Designing a nanobody against a nuclear transport factor 2 family protein

The starting design is a 117-residue nanobody: QLQLVESGGGLVQAGGSMRLSCAASGSTIGYEMGWHRQAPGKQRELVAAIIGRSTSYDDSVKGRFTISRDNTKNTVYLQMNSLKVEDTAVYYCARKFIEEFGDYYYWGQGTQVTVSS

Its target is a nuclear transport factor 2 family protein from Actinomycetota, possibly a single domain of it: MPMKWGVMELSDRYELTDLVGRLGRWLDEKQFDDARTVLTEDVEVRTAGGASRGVDVVAEQARRNHQVPTQHFITNPLIEVDGDRAAISANLLVVFAHEDGRRVLGEIYELEAARTADGWRISRVQARPIWEGTHV

Modelled complex:
């Protein structure tokens, strides 16, 4: 633990760590009608196929892609705080429990967060796939 | 780096059969794989998809085309029977990455299928 972090930055780092956990739980518990509890209004998602913007659009994309039981394991977060903005890089292991087996993704989450009146929220999501497996 | 290489295309008479192959290198074939085609002057269109163990087909090819995969050979196939002149196109293999918040594709370079009357 860096000995030179101030009280405010330590509080932000704990809140941002909690936010990463809440993102995973939000997806696994399928709480897509409550997207504003984890995402900013103007959240952006980037993929190789393009970008999407806006919390309702992004939540609907997540709903579409999370219709089976899932478990998100988001670990090893590296957090850089700069005032009211933060960058988070983390490992993602997610299991999709399909009827005919398990689909497993290994990814890096590259996230941005913004401080809002109600706390920190994710403002940008990019998942960089590393590997994909299927397990029966 | 994932590369998809299609093979098996060529010239065939109407009513004939042809099998296309799509071999992946640098990475595995994905949970969702598909065949698309693009005829001259037209937009690329989905022909067949395999998602896990499930398959789906465009109405124009149902009953004539079969998509399959062999994970041990890292290869996806398209069996095309009862070919028609309107099946003439460049056929592309695609791997669809289903992301948590969106989707994207890797594409092969394509293989020409020409059906003569």
């Amino acid at each position: 633990m860096p000995m030179k972090w101030g009280v405010m930055e330590l509080s932000d780092r704990y809140e941002l760590t909690d936010l990463v956990g809440r993102l995973g739980r939000w997806l696994d518990e399928k709480q897509f009608d409550d997207a504003r509890t984890v995402l900013t209004e103007d959240v952006e998602v980037r993929t190789a196929g393009g970008a999407s913007r806006g919390v309702d659009v992004v939540a609907e994309q997540a709903r579409r892609n999370h219709q089976v039981p899932t478990q998100h394991f988001i670990t090893n977060p590296l957090i850089e705080v700069d005032g009211d903005r933060a960058a988070i890089s983390a490992n993602l292991l997610v299991v999709f429990a399909h009827e005919d087996g398990r689909r497993v993704l290994g990814e890096i989450y590259e996230l941005e967060a913004a401080r809002t009146a109600d706390g920190w929220r994710i403002s940008r999501v990019q998942a960089r796939p590393i590997w994909e497996g299927t397990h029966v | 780096q994932l590369q998809l290489v299609e093979s098996g295309g060529g010239l065939v008479q109407a009513g004939g059969s042809m099998r296309l192959s799509c071999a992946a290198s640098g990475s595995t074939i994905g949970y969702e794989m598909g065949w698309h085609r693009q005829a001259p002057g037209k937009q690329r269109e989905l022909v067949a998809a395999i998602i896990g163990r499930s398959t789906s087909y465009d109405d124009s090819v149902k009953g004539r085309f079969t998509i399959s995969r062999d994970n041990t050979k890292n290869t996806v196939y398209l069996q095309m029977n009862s070919l028609k002149v309107e099946d003439t196109a460049v056929y592309y293999c695609a791997r669809k990455f289903i992301e948590e918040f969106g989707d994207y594709y890797y594409w092969g370079q394509g293989t020409q299928v020409t059906v003569s009357s």

All structures and binding outcomes here are computed predictions, not laboratory measurements. Residues are numbered sequentially along each chain, not by an antibody scheme.

The binder sits on the target mainly through its third binding loop, CDR3. Its Phe101 rests in a hydrophobic pocket formed by target Trp26, Leu27, Val45, Val58, Ala62 and Val125. Next door, binder Glu100 hydrogen bonds to target His66, His72 and Tyr109, while both it and binder Glu99 lie near the target's negative Glu107. Binder Arg95 forms a salt bridge with target Glu132, and Tyr31, in CDR1, leans on target His98 and Arg103. Swaps always name binder residues, and each round is built on and compared with the best design so far.

Round 1. Put simply, Y31R with Y104R is predicted to make the binder stick about as before. Arg31 keeps contact with target His98, adding a hydrogen bond to it and a salt bridge to target Asp100, but loses the tyrosine's contacts with Arg103 and Glu132. Binder Arg104 still touches target Ala48 but no longer Pro129. Gains and losses may cancel, and the starting design stays.

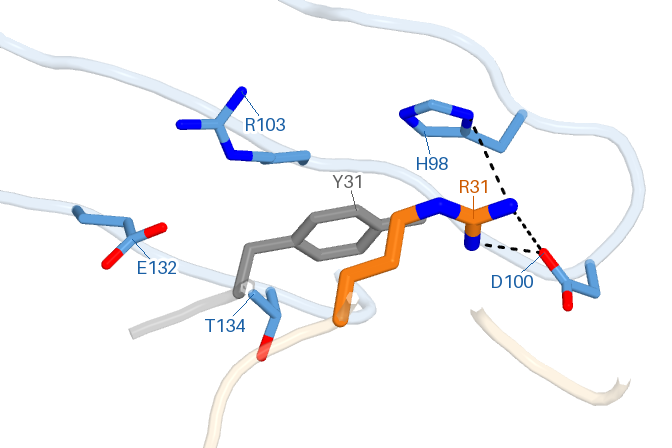
Y31R is shown near target His98, Asp100 and Arg103, with the old side chain gray, the new one orange and target residues blue. Here and below, any dashes link polar atoms that lie close in one sampled model; the text counts only contacts that most of the models share.

Round 2. I98V with F101N probably leaves the binder holding far less tightly, according to the prediction. Ile98 lay against target Asn65 and Phe101 filled the pocket, but the variant cannot be placed reliably. Putting a small polar amide among hydrophobic side chains is a plausible cause, although the valine may contribute. Neither swap is kept.

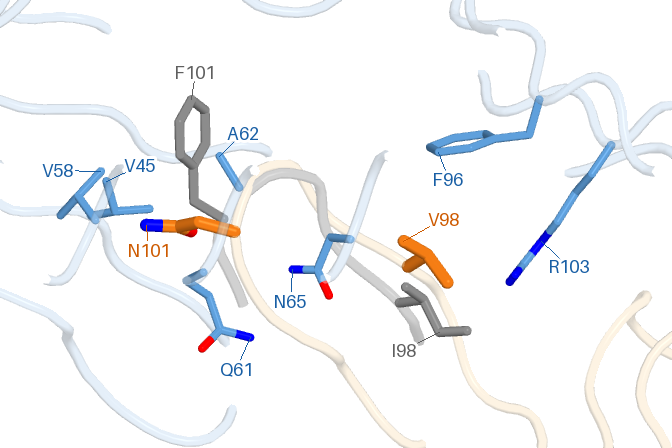
F101N and I98V are shown with target Val45, Val58, Ala62, Asn65 and Arg103.

Round 3. The predicted effect of I98Q with D103S on binding is favorable. Gln98, like the isoleucine, lies against target Asn65 and makes a backbone hydrogen bond to target Arg103. Ser103 gives up the aspartate's hydrogen bond to Asn65. Elsewhere, binder Glu99 gains contact with target Thr47, and binder Phe101 loses target Leu27. These shifts do not clearly explain the gain. Both swaps enter the best design so far.

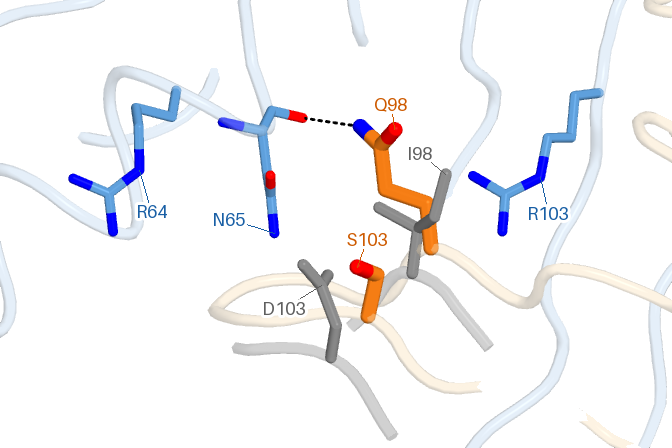
I98Q and D103S are shown with target Arg64, Asn65 and Arg103.

Round 4. As for R53H with Q98P, the binder ends up with far weaker predicted binding. Arg53, in CDR2, made a backbone hydrogen bond to target Asp100, as Gln98 did to target Arg103. No dependable binding arrangement remains. Proline lacks an amide hydrogen and restricts the backbone, so it may distort CDR3, but its effect is not separated from the histidine's. Both are dropped.

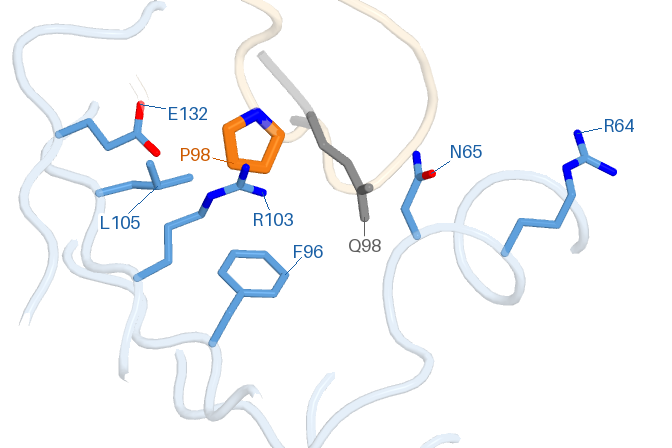
Q98P is shown with target Asn65, Phe96 and Arg103.

Round 5. R95K with F101S: by prediction, probably a far worse binder. Arg95 paired with target Glu132, and Phe101 touched pocket residues including target Val45, Val58 and Ala62. The variant's position is uncertain. Lysine keeps the charge with less reach, while serine is much too small to replace a phenyl ring, so either could matter. Neither is kept.

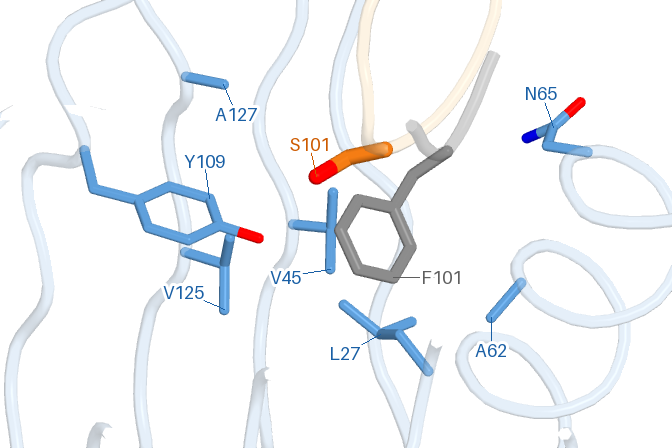
F101S is shown with target Leu27, Val45, Ala62 and Val125.

Round 6. Put simply, Y31E with E100Q is expected to make the binder stick far less tightly. Tyr31 rested on target His98, Arg103 and Thr134, and Glu100 hydrogen bonded to target His72 and Tyr109. The variant finds no convincing fit. That polar site may prefer a charged acceptor, and the new Glu31 may be repelled by target Asp100. Both swaps are discarded.

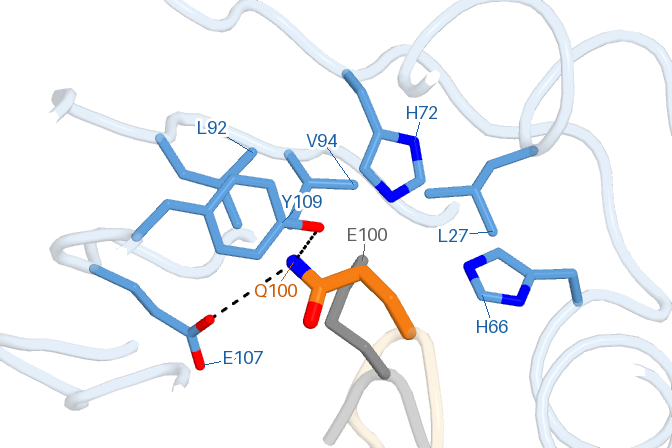
E100Q is shown with target His66, His72, Glu107 and Tyr109.

Round 7. Y31N with E99R probably leaves the modelled binding far weaker. The swaps remove the ring lying on target His98 and the glutamate hydrogen bonded to target Thr47, and the new contacts cannot be trusted. Arginine might seem a good partner for target Glu107, but any such attraction fails to rescue this pair. The best design so far is unchanged.

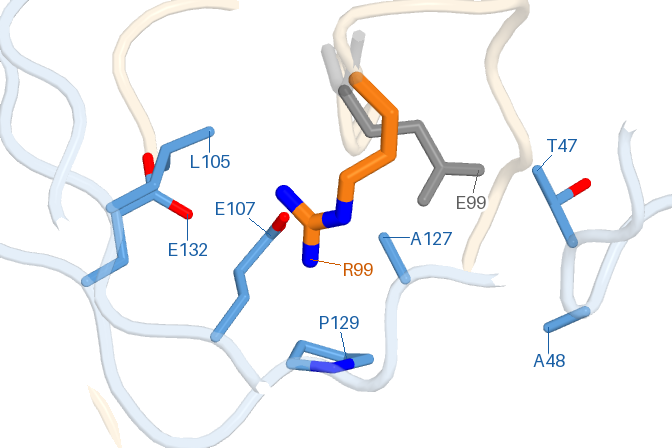
E99R is shown with target Thr47, Glu107 and Pro129.

Round 8. The computed effect of F97V with E99Y on binding is detrimental. Phe97 lay against target Leu105, Pro129 and Glu132, whereas valine only grazes Leu105 and Glu132. Tyr99 keeps the backbone hydrogen bond to target Asn65 but trades Thr47 for Glu107 and Pro129. Binder Glu100 now touches target His72 without hydrogen bonding to it, and binder Phe101 gains target Trp26 and Leu27. The lost interactions may outweigh the new packing, and neither swap is kept.

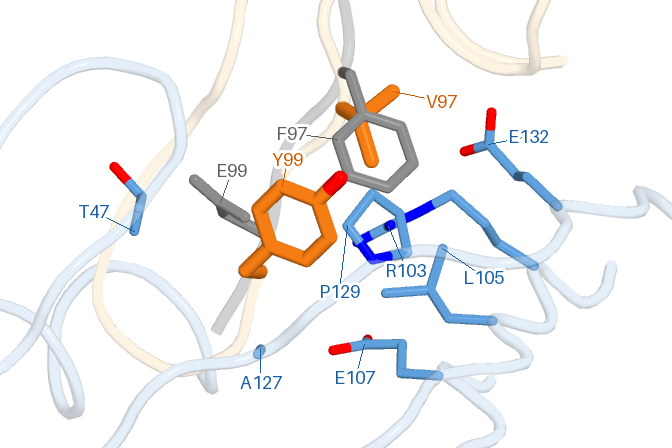
E99Y and F97V are shown with target Thr47, Leu105, Glu107, Pro129 and Glu132.

Round 9. As for Y31F with F97T, the binder ends up binding better in the prediction. Phe31 keeps target His98, Arg103 and Thr134, reaches Gly101 and Val136, and makes a backbone hydrogen bond to Thr134. Thr97 exchanges the old ring's packing for a hydrogen bond to target Glu132, which a valine side chain cannot offer. Binder Tyr104 also picks up target Pro129. These gains appear to outweigh binder Glu100 losing its hydrogen bonds to target His72 and Tyr109. Both swaps are carried forward and share the credit.

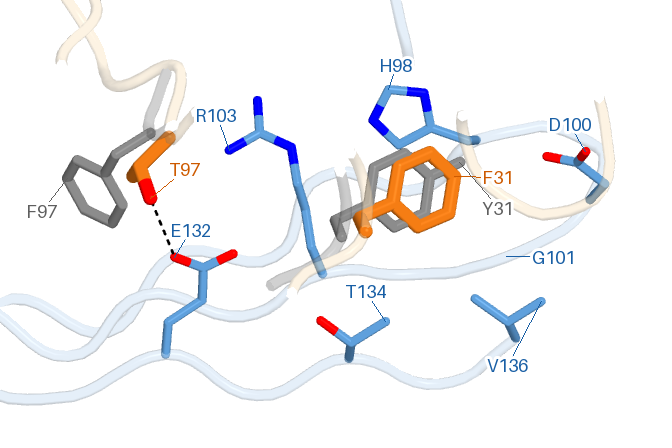
Y31F and F97T are shown with target His98, Arg103, Glu132, Thr134 and Val136.

Round 10. R53G with E100D: probably a neutral change in predicted binding. Binder Glu100 touched target His66 and sat near Glu107, while the shorter aspartate hydrogen bonds to target His66, His72 and Tyr109. Gly53, however, loses the arginine's backbone hydrogen bond to target Asp100 and its contact with Val136. One swap may offset the other, and neither is carried forward.

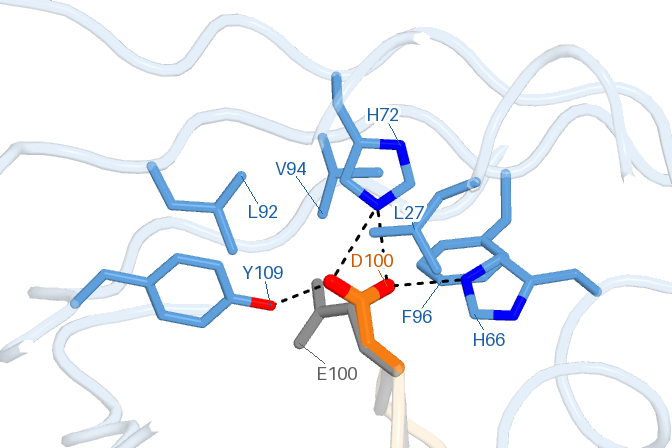
E100D is shown with target His66, His72 and Tyr109.

Round 11. Put simply, R95G with E100K is predicted to make the binder stick far less tightly. Glycine cannot make the arginine's salt bridge to target Glu132, and lysine replaces the acid beside target His66 with a long, positive side chain. Either could be costly, but with no reliable complex the cause stays open. Both are dropped.

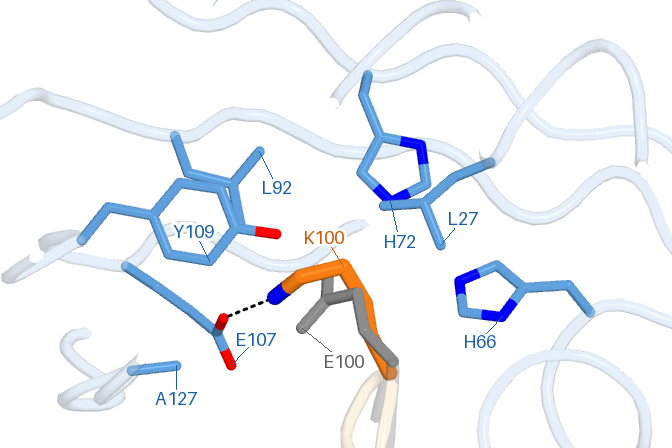
E100K is shown with target His66, His72, Glu107 and Tyr109.

Round 12. Q98F with E99S probably leaves the binder with a far weaker computed hold. Phe98 keeps the backbone hydrogen bond to target Arg103 and leans on that residue, but loses the glutamine's packing and hydrogen bond with target Asn65. Ser99 still touches target Thr47 but no longer hydrogen bonds to it. These polar contacts seem worth more than relief from the repulsion near target Glu107. Neither swap is kept.

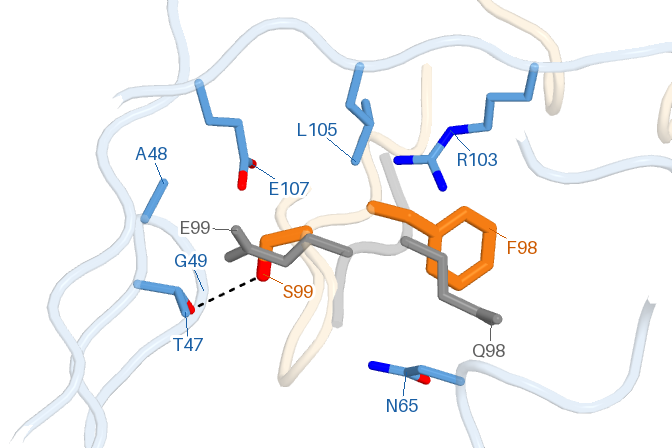
E99S and Q98F are shown with target Thr47, Asn65, Arg103 and Glu107.

Round 13. The predicted effect of F31Q with E99N on binding is strongly detrimental. Phe31 covered the patch around target His98, Arg103 and Val136, and Glu99 hydrogen bonded to target Thr47. The variant has no trustworthy placement. Losing the broad ring, the glutamate's reach or both could be responsible, and the best design so far stands.

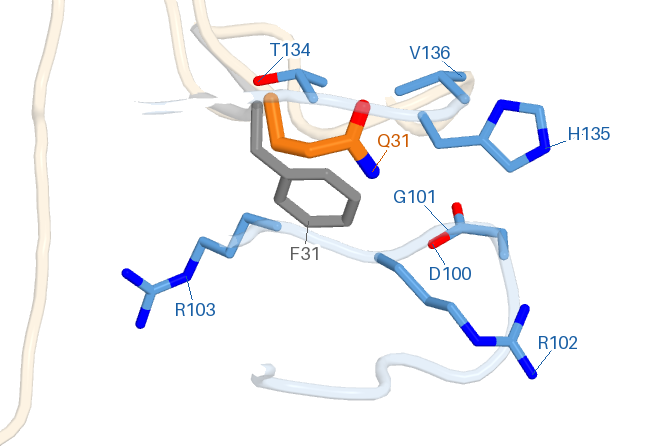
F31Q is shown laid onto the earlier design's pose, with target Gly101, Arg103, Thr134 and Val136.

Round 14. As for F101W with Y106F, the binder ends up far worse in modelled binding. Trp101 keeps target Val45, Val58 and Ala62, adds Trp26, Leu27 and Val125, and hydrogen bonds to Tyr109. Phe106 loses the tyrosine's faint touch on target Pro129. Binder Gln98 and Glu100 gain hydrogen bonds, while binder Gly102 loses its backbone bond to target Asn65. The contacts do not explain so large a drop, though the bigger ring may strain the loop. Both swaps are discarded.

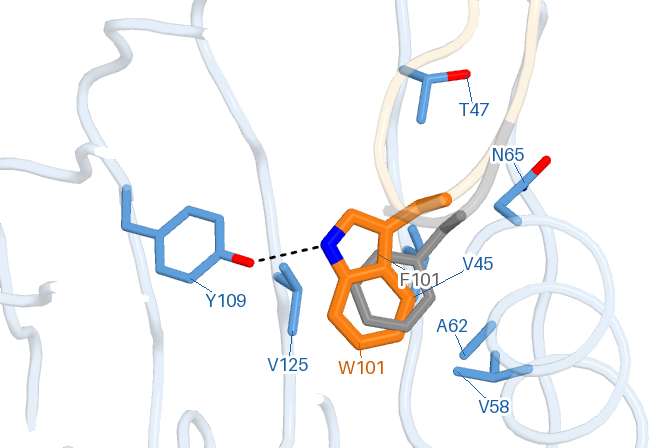
F101W is shown with target Val45, Val58, Ala62, Asn65 and Tyr109.

Round 15. E100D with Y106H: by prediction, probably a better binder. Where the glutamate touched target His66 and sat near Glu107, the aspartate hydrogen bonds to target His66, His72 and Tyr109 and touches Leu27. His106 makes no lasting contact, where tyrosine grazed target Pro129. Binder Phe101 gains target Trp26 and Leu27, although binder Glu99 loses its hydrogen bond to target Thr47. The aspartate's bonds match those of round 10, now with binder Arg53 intact, which suggests that they help without ruling out a role for His106. Both swaps are kept.

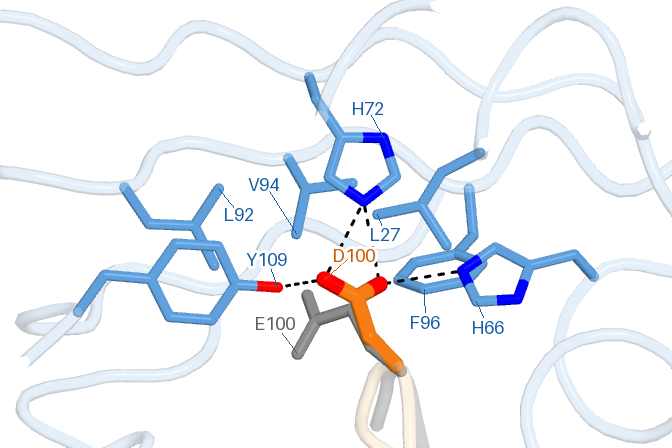
E100D is shown with target Leu27, His66, His72 and Tyr109.

The best design overall carries Y31F, F97T, I98Q, E100D, D103S and Y106H: QLQLVESGGGLVQAGGSMRLSCAASGSTIGFEMGWHRQAPGKQRELVAAIIGRSTSYDDSVKGRFTISRDNTKNTVYLQMNSLKVEDTAVYYCARKTQEDFGSYYHWGQGTQVTVSS

It is predicted to bind far better than the start, with moderate confidence in the modelled interface.

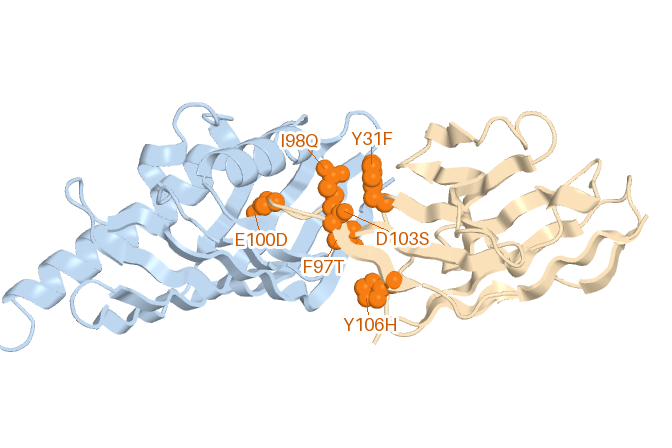
The whole final complex is shown with the target pale blue, the binder pale orange and side chains that differ from the start as orange spheres.

What does this target want from a binder? Because the swaps come in pairs, each preference is an inference. At the center, the predictions favor phenylalanine at binder position 101 for the hydrophobic pocket, and a short acid at 100 for target His66, His72 and Tyr109. Beside these, they favor binder Gln98 against target Asn65, and binder Glu99 despite the nearby like charge. Binder Arg95 and Thr97 supply a positive charge and a hydroxyl for target Glu132. Outside CDR3, the predictions favor a phenyl ring at binder position 31 against target His98 and Arg103, though arginine appears tolerable there, and keeping binder Arg53 beside target Asp100.

The predictions disfavor binders with a small polar residue or tryptophan at 101, an amide or positive charge at 100, proline or phenylalanine at 98, or any of the tested replacements for Arg95 and Glu99.